Substitutions in a nanobody against a DUF2203 family protein

The target is a DUF2203 family protein from a SAR202 cluster bacterium.

Target sequence: MFTLDGAQNLIPFLKEICSSISPLRNKVKDLNVEIKTLQIRMQGNGGAASHNHLDKLNSDLKSTVTKINEKISDIEAKGIIIKSIDPGLFDFEYVKDGREVYLCWKEGEDNIAYWHEKDTGFAGREKL

Starting nanobody and first template, numbered sequentially along the chain: QVQLQESGGGLVQAGGSLRLSCAASGSFFWLYMMGWYRQAPGKQRELVAAINSDGTAVYANSVKGRFTISRDNAANTVYLQMNSLKPEDTAVYYCNVRTLGAGGSIKDYWGQGTQVTVSS

Backbone model:
């Protein structure tokens, strides 16, 4: 369980982590386009060089995802629930008026300004 | 786990149109690729179109200008608008999604497939 102040104190950490994940997300997107483009060419007439290139791209994708997973582990070690990384969407366990709810922070927001019921998610969030 | 719900296949005459959809639900951190593959009898499964979470799409040459892929990120749903259909488009069409799962691993998920039959 977090207090509101305790969760607010972690927002600078989340902002820094999201900033470091952003180029890794972009790399995954770029690699995905390259892999799919190469797969299309190979459906026509792929050679040994194309298979080696596809292997390299897949290896780069796995390496990039490993780096993202390290960042995910850092967030989870703080007790923060990750709902999404594109965009970054994070929940903090909180008690509001005797009920267990989530404080909610989305990448790009200045601070925690919203909460939601455990069963409604981002779409059901309400202003504090 | 991710569940895929496909719809939109069927029988259509050449020159006609169909729209396929596939909704993804379940537990994932990032649904970074969605797409459609097809497999005709006796043929290998081939990529038709794929789309990233930012909307950047790629298409097989055989469908460019006739098919349009799109996605609704809020609904985790991918669509394939198929226009000017030809008999050679006849195949089972499979939704494919690639996720960064809630456990932190890359996983591929495949739909059950939906039959598209184009008659002359």

All structures and effects here are computed rather than measured, with each outcome resting on how a structure prediction model scores the interface.

1. Problem. In the binder's CDR1, Phe28 grazes target Lys83, and in CDR3, Leu100 rests against target Ile85. What does F28P+L100I do? Solution. The mutant is far inferior by the score, and no reliable binding mode emerges. Proline restricts the backbone and isoleucine branches close to it, so either might distort its loop.

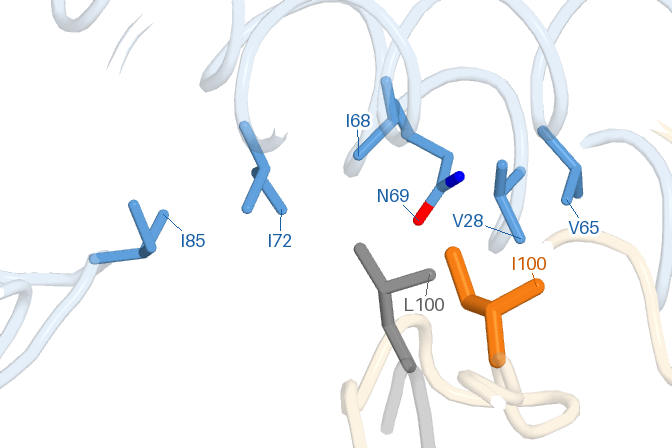
L100I near target Val65, Ile68, Ile72 and Ile85, with the old side chain gray, the new one orange and target residues blue. Throughout, dashed lines are the polar contacts of just the one model drawn; a bond that most other predictions lack is treated as absent in the text.

2. Problem. Binder Trp30 in CDR1 lies against target Arg25, Val28, Lys29, Ile85 and Asp86, hydrogen-bonding to the last. With Phe28 still at the edge by target Lys83, how does F28D+W30H fare? Solution. It is predicted to be severely damaging, and its placement is uncertain. Both substitutions make CDR1 more polar beside a partly hydrophobic surface, but their effects cannot be separated.

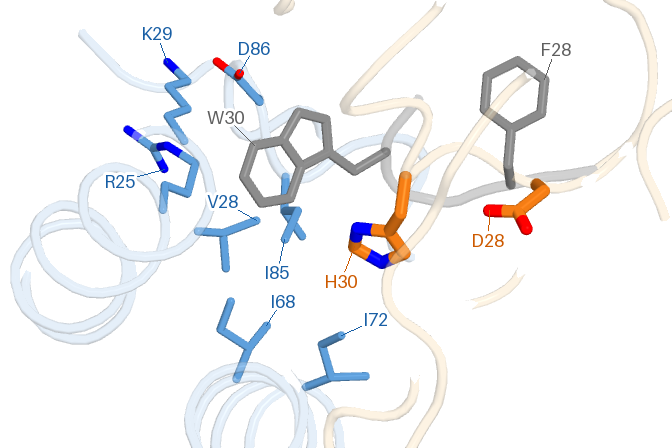
F28D+W30H laid onto the template's pose, near target Arg25, Val28, Lys29, Ile85 and Asp86.

3. Problem. Binder Phe29 covers target Ile72 and Ile82 and makes a backbone-to-backbone hydrogen bond with Ile85. Met33, also in CDR1, touches target Asn32 and Lys36. What follows from F29L+M33R? Solution. The score falls steeply, and the model finds no convincing complex. Leucine may cover the isoleucines less well than a ring, or arginine may be repelled by target Lys36.

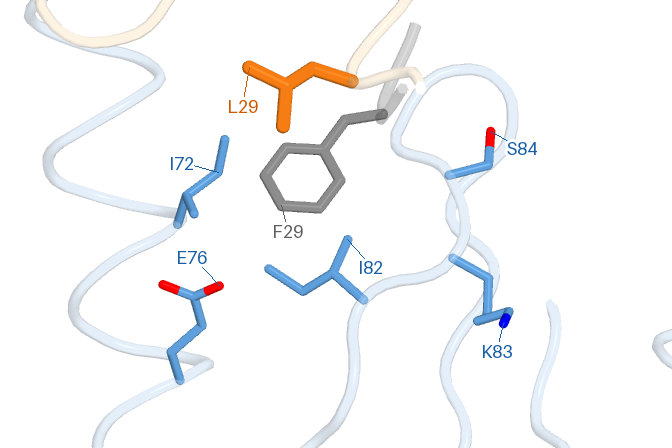
F29L overlaid on the template's pose, near target Ile72, Glu76 and Ile82.

4. Problem. Binder Asp54 in CDR2 sits against target Lys29, while Phe28 brushes target Lys83. Is F28V+D54L an improvement? Solution. This mutant is inferior by the score. Both new side chains keep the old contacts, and binder Trp30 reaches target Ile68, while Met33 and Asn52 reach target Val33. However, binder Phe29 loses its backbone bond, and Asn52 loses hydrogen bonds to target Lys29 and Asn32. Those polar links may be worth more than the added packing.

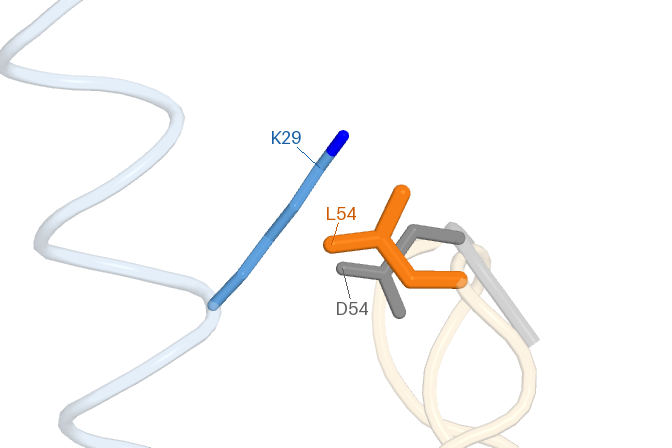
D54L beside target Lys29.

5. Problem. Binder Ser53 in CDR2 and Trp30 each hydrogen-bond to target Asp86. What is the effect of W30H+S53Y? Solution. Heavy damage is predicted, with no dependable docking arrangement. Changing both partners of target Asp86 at once may disrupt that site, though neither substitution can be singled out.

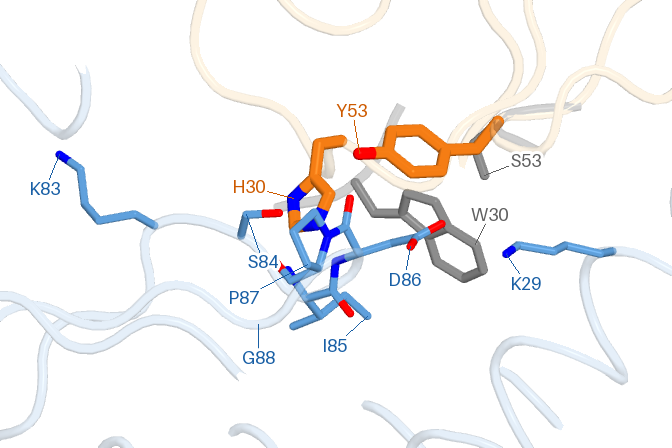
W30H+S53Y laid onto the template's pose, near target Lys29, Ile85, Asp86 and Pro87.

6. Problem. Binder Asn96, at the base of CDR3, has no consistent contact with the target. What does N96Y do? Solution. The substitution is predicted to be advantageous, and this mutant becomes the template. Tyr96 hydrogen-bonds to target Lys36, probably because its longer side chain spans a gap that asparagine cannot. The gain comes even though binder Ala50 loses its packing against Lys36 and Asn52 its bond to target Asn32.

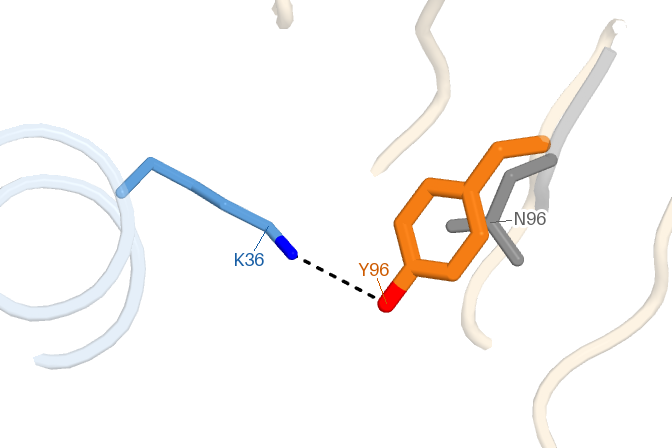
N96Y beside target Lys36.

7. Problem. Binder Asp54 still adjoins target Lys29. How does D54V alone compare with the template? Solution. It is far inferior by the score and cannot be placed with confidence. Valine removes a negative charge beside the lysine, and its branching may also strain the CDR2 turn. Charge is unlikely to be the whole explanation, since the leucine mutant kept a defined pose.

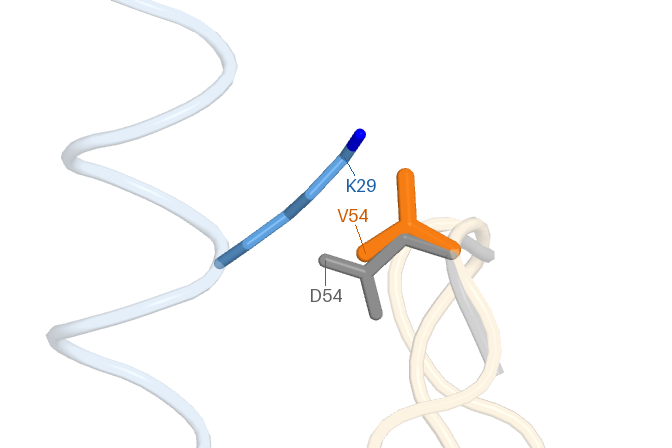
D54V overlaid on the template's pose, beside target Lys29.

8. Problem. In this template, binder Phe29 contacts target Ile72, Ile82 and Ile85 and has its backbone bond to Ile85. What comes of F29Y? Solution. The change is predicted to be tolerated, scoring about level, and the template stays. Tyr29 keeps all those contacts and adds a hydrogen bond to target Glu76. The cost of taking the hydroxyl out of water may cancel the benefit of that bond.

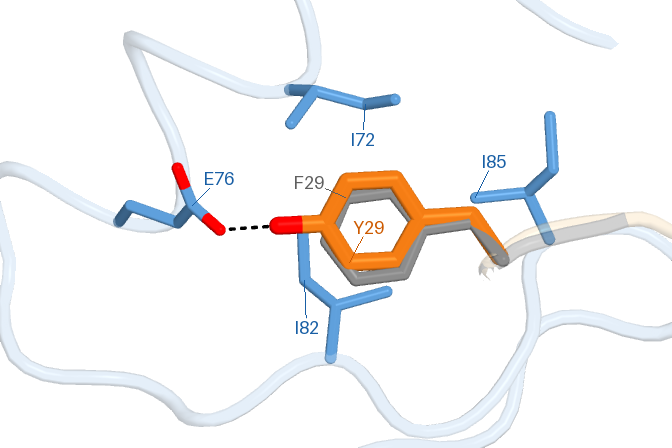
F29Y among target Ile72, Glu76, Ile82 and Ile85.

9. Problem. With binder Phe29 on the target's isoleucines and Asp54 against target Lys29, what does F29Y+D54V give? Solution. The pair is predicted to be very damaging, and the pose becomes unreliable. The single mutants point to D54V, which behaved this way alone, whereas F29Y was neutral.

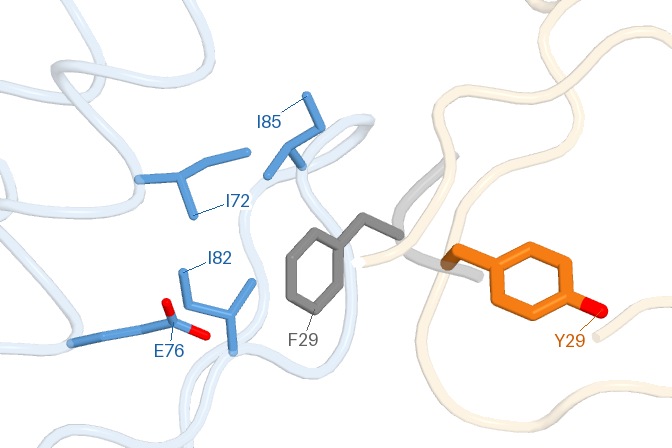
F29Y laid onto the template's pose, near target Ile72, Glu76, Ile82 and Ile85.

10. Problem. Binder Gly104 in CDR3 hydrogen-bonds through its backbone to target Asn69, and Asp54 meets target Lys29. How does D54E+G104Y fare? Solution. By the score it is greatly inferior, with no trustworthy binding mode. Glutamate keeps the charge, so its extra length or a poor fit of tyrosine on the target helix may be responsible.

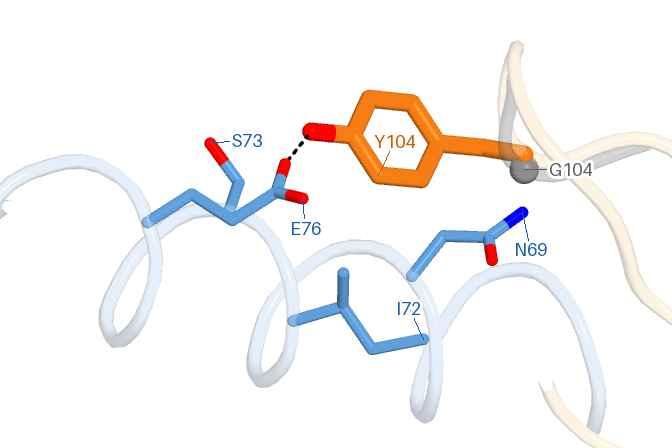
G104Y near target Asn69, Ile72, Ser73 and Glu76.

11. Problem. Binder Met33 lies against target Asn32 and Lys36. What happens with M33Y? Solution. The mutant is inferior by the score. Tyr33 keeps both contacts and hydrogen-bonds to Lys36, and binder Asn52 regains its bond to target Asn32. Yet binder Phe29, Tyr32 and Ile106 lose packing against target Ile85, Asn32 and Leu61, respectively. The rigid ring may shift the binder where flexible methionine can adapt.

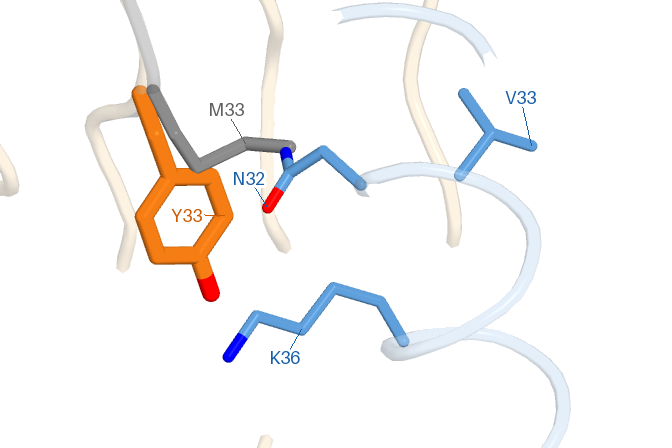
M33Y beside target Asn32, Val33 and Lys36.

12. Problem. Binder Phe28 only skims target Lys83, and Asp54 contacts target Lys29. What is expected of F28Y+D54G? Solution. Severe damage is predicted, and the model settles on no clear complex. Glycine removes the side chain facing the lysine and may loosen CDR2. That fits the other results at position 54, but F28Y may contribute too.

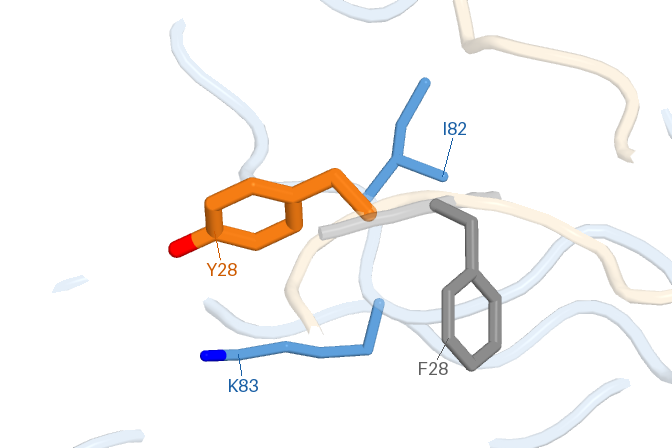
F28Y overlaid on the template's pose, near target Ile82 and Lys83.

13. Problem. In CDR1, binder Tyr32 touches target Val28 and Asn32, while Phe29 covers target Ile72, Ile82 and Ile85. How does F29Y+Y32W compare? Solution. It is superior by the score, and both substitutions enter the template. Tyr29 again adds a bond to target Glu76. Trp32 stays against target Val28, extends to Leu61 and hydrogen-bonds to Asn32. Since F29Y alone was neutral, the gain probably comes from the larger ring at position 32 or from the combination.

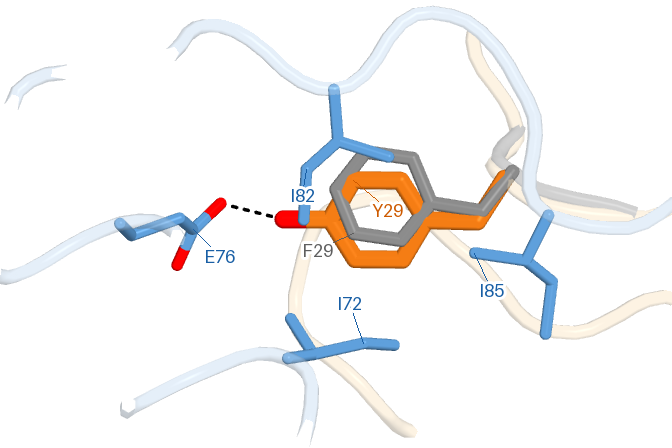
F29Y among target Ile72, Glu76, Ile82 and Ile85.

14. Problem. Binder Tyr29 now lies on the target's isoleucines and bonds to target Glu76 and the Ile85 backbone. What does Y29D do? Solution. This substitution is predicted to be highly damaging and leaves the placement in doubt. Aspartate probably fails to cover the hydrophobic patch, while also bringing a negative charge near target Glu76.

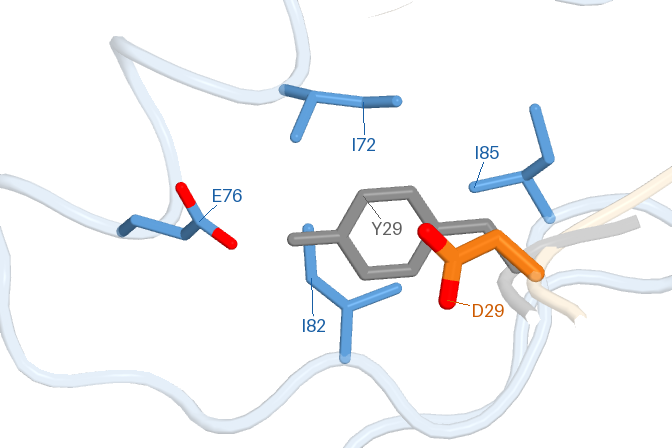
Y29D near target Ile72, Glu76, Ile82 and Ile85.

15. Problem. Binder Trp32 contacts target Val28, Leu61 and Asn32, and Gly104 has only its backbone bond to target Asn69. What results from W32V+G104R? Solution. The pair is predicted to be advantageous and is carried into the template. Arg104 keeps the backbone bond, lies along target Asn69 and Ser73, hydrogen-bonds to Ser73 and forms a salt bridge with Glu76. Val32 only grazes target Val28 and Asn32, and binder Ile106 leaves target Leu61. Binder Arg98 gains a bond to target Asn32, and Tyr96 recovers one to target Lys36. The long, positive Arg104 suits this polar helix face and is a plausible cause, though neither substitution is tested alone.

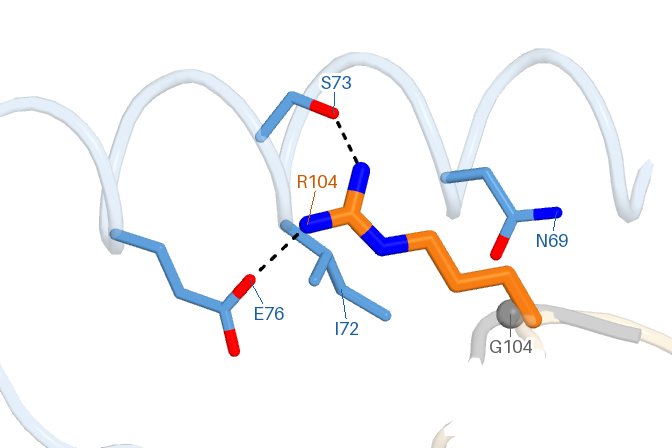
G104R beside target Asn69, Ile72, Ser73 and Glu76.

16. Problem. Binder Tyr29 spans the target's isoleucines and Glu76, and Ile106 in CDR3 rests on target Val65. How does Y29R+I106S fare? Solution. The score marks it as inferior. Arg29 keeps the backbone bond and the contact with target Ile72, but no longer packs against Ile82 or Ile85. It forms a salt bridge with target Glu76 while binder Arg104 loses its own. Ser106 scarcely reaches target Val65, although binder Leu100 now meets target Ile85. Hydrophobic contact seems to be sacrificed merely to relocate a salt bridge.

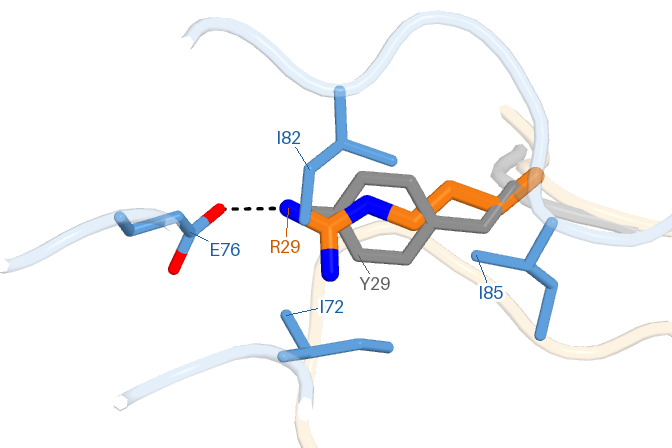
Y29R near target Ile72, Glu76, Ile82 and Ile85.

17. Problem. Binder Ser53 hydrogen-bonds to target Asp86. Arg98 in CDR3 bonds to target Asn32 but sits near the like charge of target Lys36. What does S53Y+R98I do? Solution. It is far inferior by the score. Tyr53 leans on target Asp86 and bonds to its backbone, while Ile98 hardly touches target Asn32 or Lys36. Binder Glu46, Val58 and Arg104 gain contacts with target Gln43, Lys36 and Ile72, respectively. Losing the Asn32 bond may outweigh the relief of repulsion, but the contacts do not explain so large a drop.

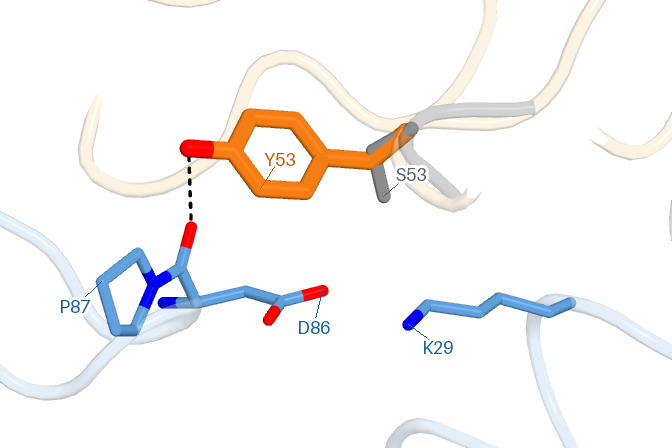
S53Y near target Lys29, Asp86 and Pro87.

18. Problem. Binder Trp30 contacts target Arg25, Val28, Lys29, Ile85 and Asp86, whereas Ala50 in CDR2 just brushes target Lys36. What comes of W30G+A50V? Solution. The pair is predicted to be tolerated, with about the same score, and the template is unchanged. Gly30 makes no lasting contact, but binder Leu31 takes over target Arg25, Val28 and Lys29, and Val50 presses against target Lys36. Binder Tyr29 loses packing against target Ile85, as do Asn52 and Asp54 against target Lys29. The new contacts may compensate for the missing tryptophan.

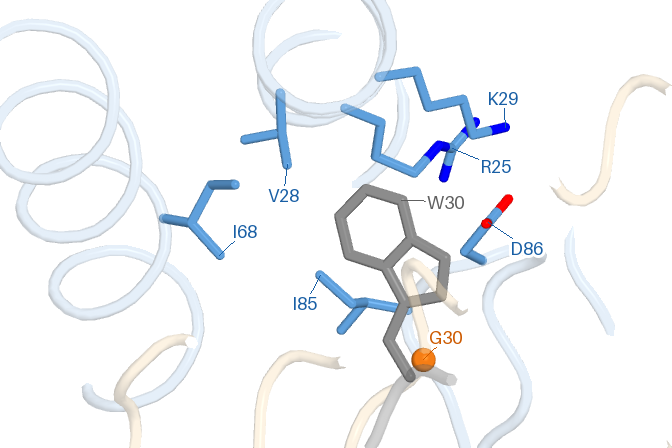
W30G near target Arg25, Val28, Lys29, Ile85 and Asp86.

The best design is mutant 15, which carries F29Y+Y32V+N96Y+G104R relative to the start. It is far superior to the starting nanobody by the score, and its interface is predicted with confidence.

Final sequence: QVQLQESGGGLVQAGGSLRLSCAASGSFYWLVMMGWYRQAPGKQRELVAAINSDGTAVYANSVKGRFTISRDNAANTVYLQMNSLKPEDTAVYYCYVRTLGAGRSIKDYWGQGTQVTVSS

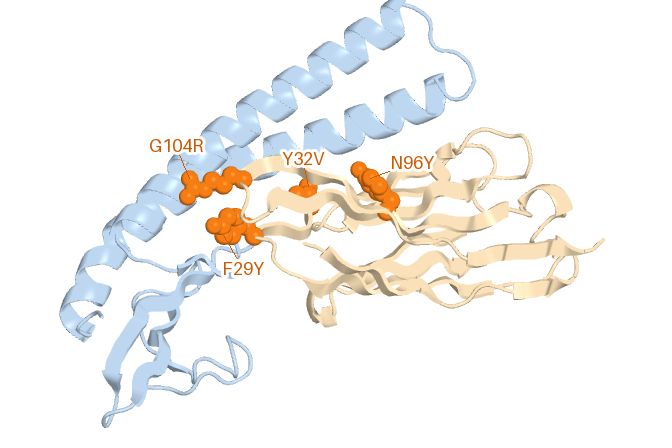
The final complex, with the target pale blue, the binder pale orange and the side chains that differ from the start as orange spheres.

The predictions favor an aromatic ring at binder position 29, covering target Ile72, Ile82 and Ile85, with the backbone bonded to Ile85. They favor tyrosine at 96 to reach target Lys36, which the binder's framework Tyr37 and Leu47 also contact, and methionine over tyrosine at 33. With less certainty, because these were changed in pairs, they favor arginine at 104 facing target Ser73 and Glu76, arginine at 98 by target Asn32, serine at 53 by target Asp86 and a hydrophobic residue at 106 on target Val65. The patch around target Val28 seems to want hydrophobic cover, supplied by binder Trp30 or, in one mutant, Leu31. Position 32 can be small, at least alongside Arg104.

The predictions argue against charge at binder position 29 and against replacing Asp54 beside target Lys29, especially with valine. Every mutant that changes Phe28 or carries His30 or Tyr53 also scores lower, though always with a second substitution present. An extra hydrogen bond is no guarantee of a predicted gain, particularly when packing is lost elsewhere.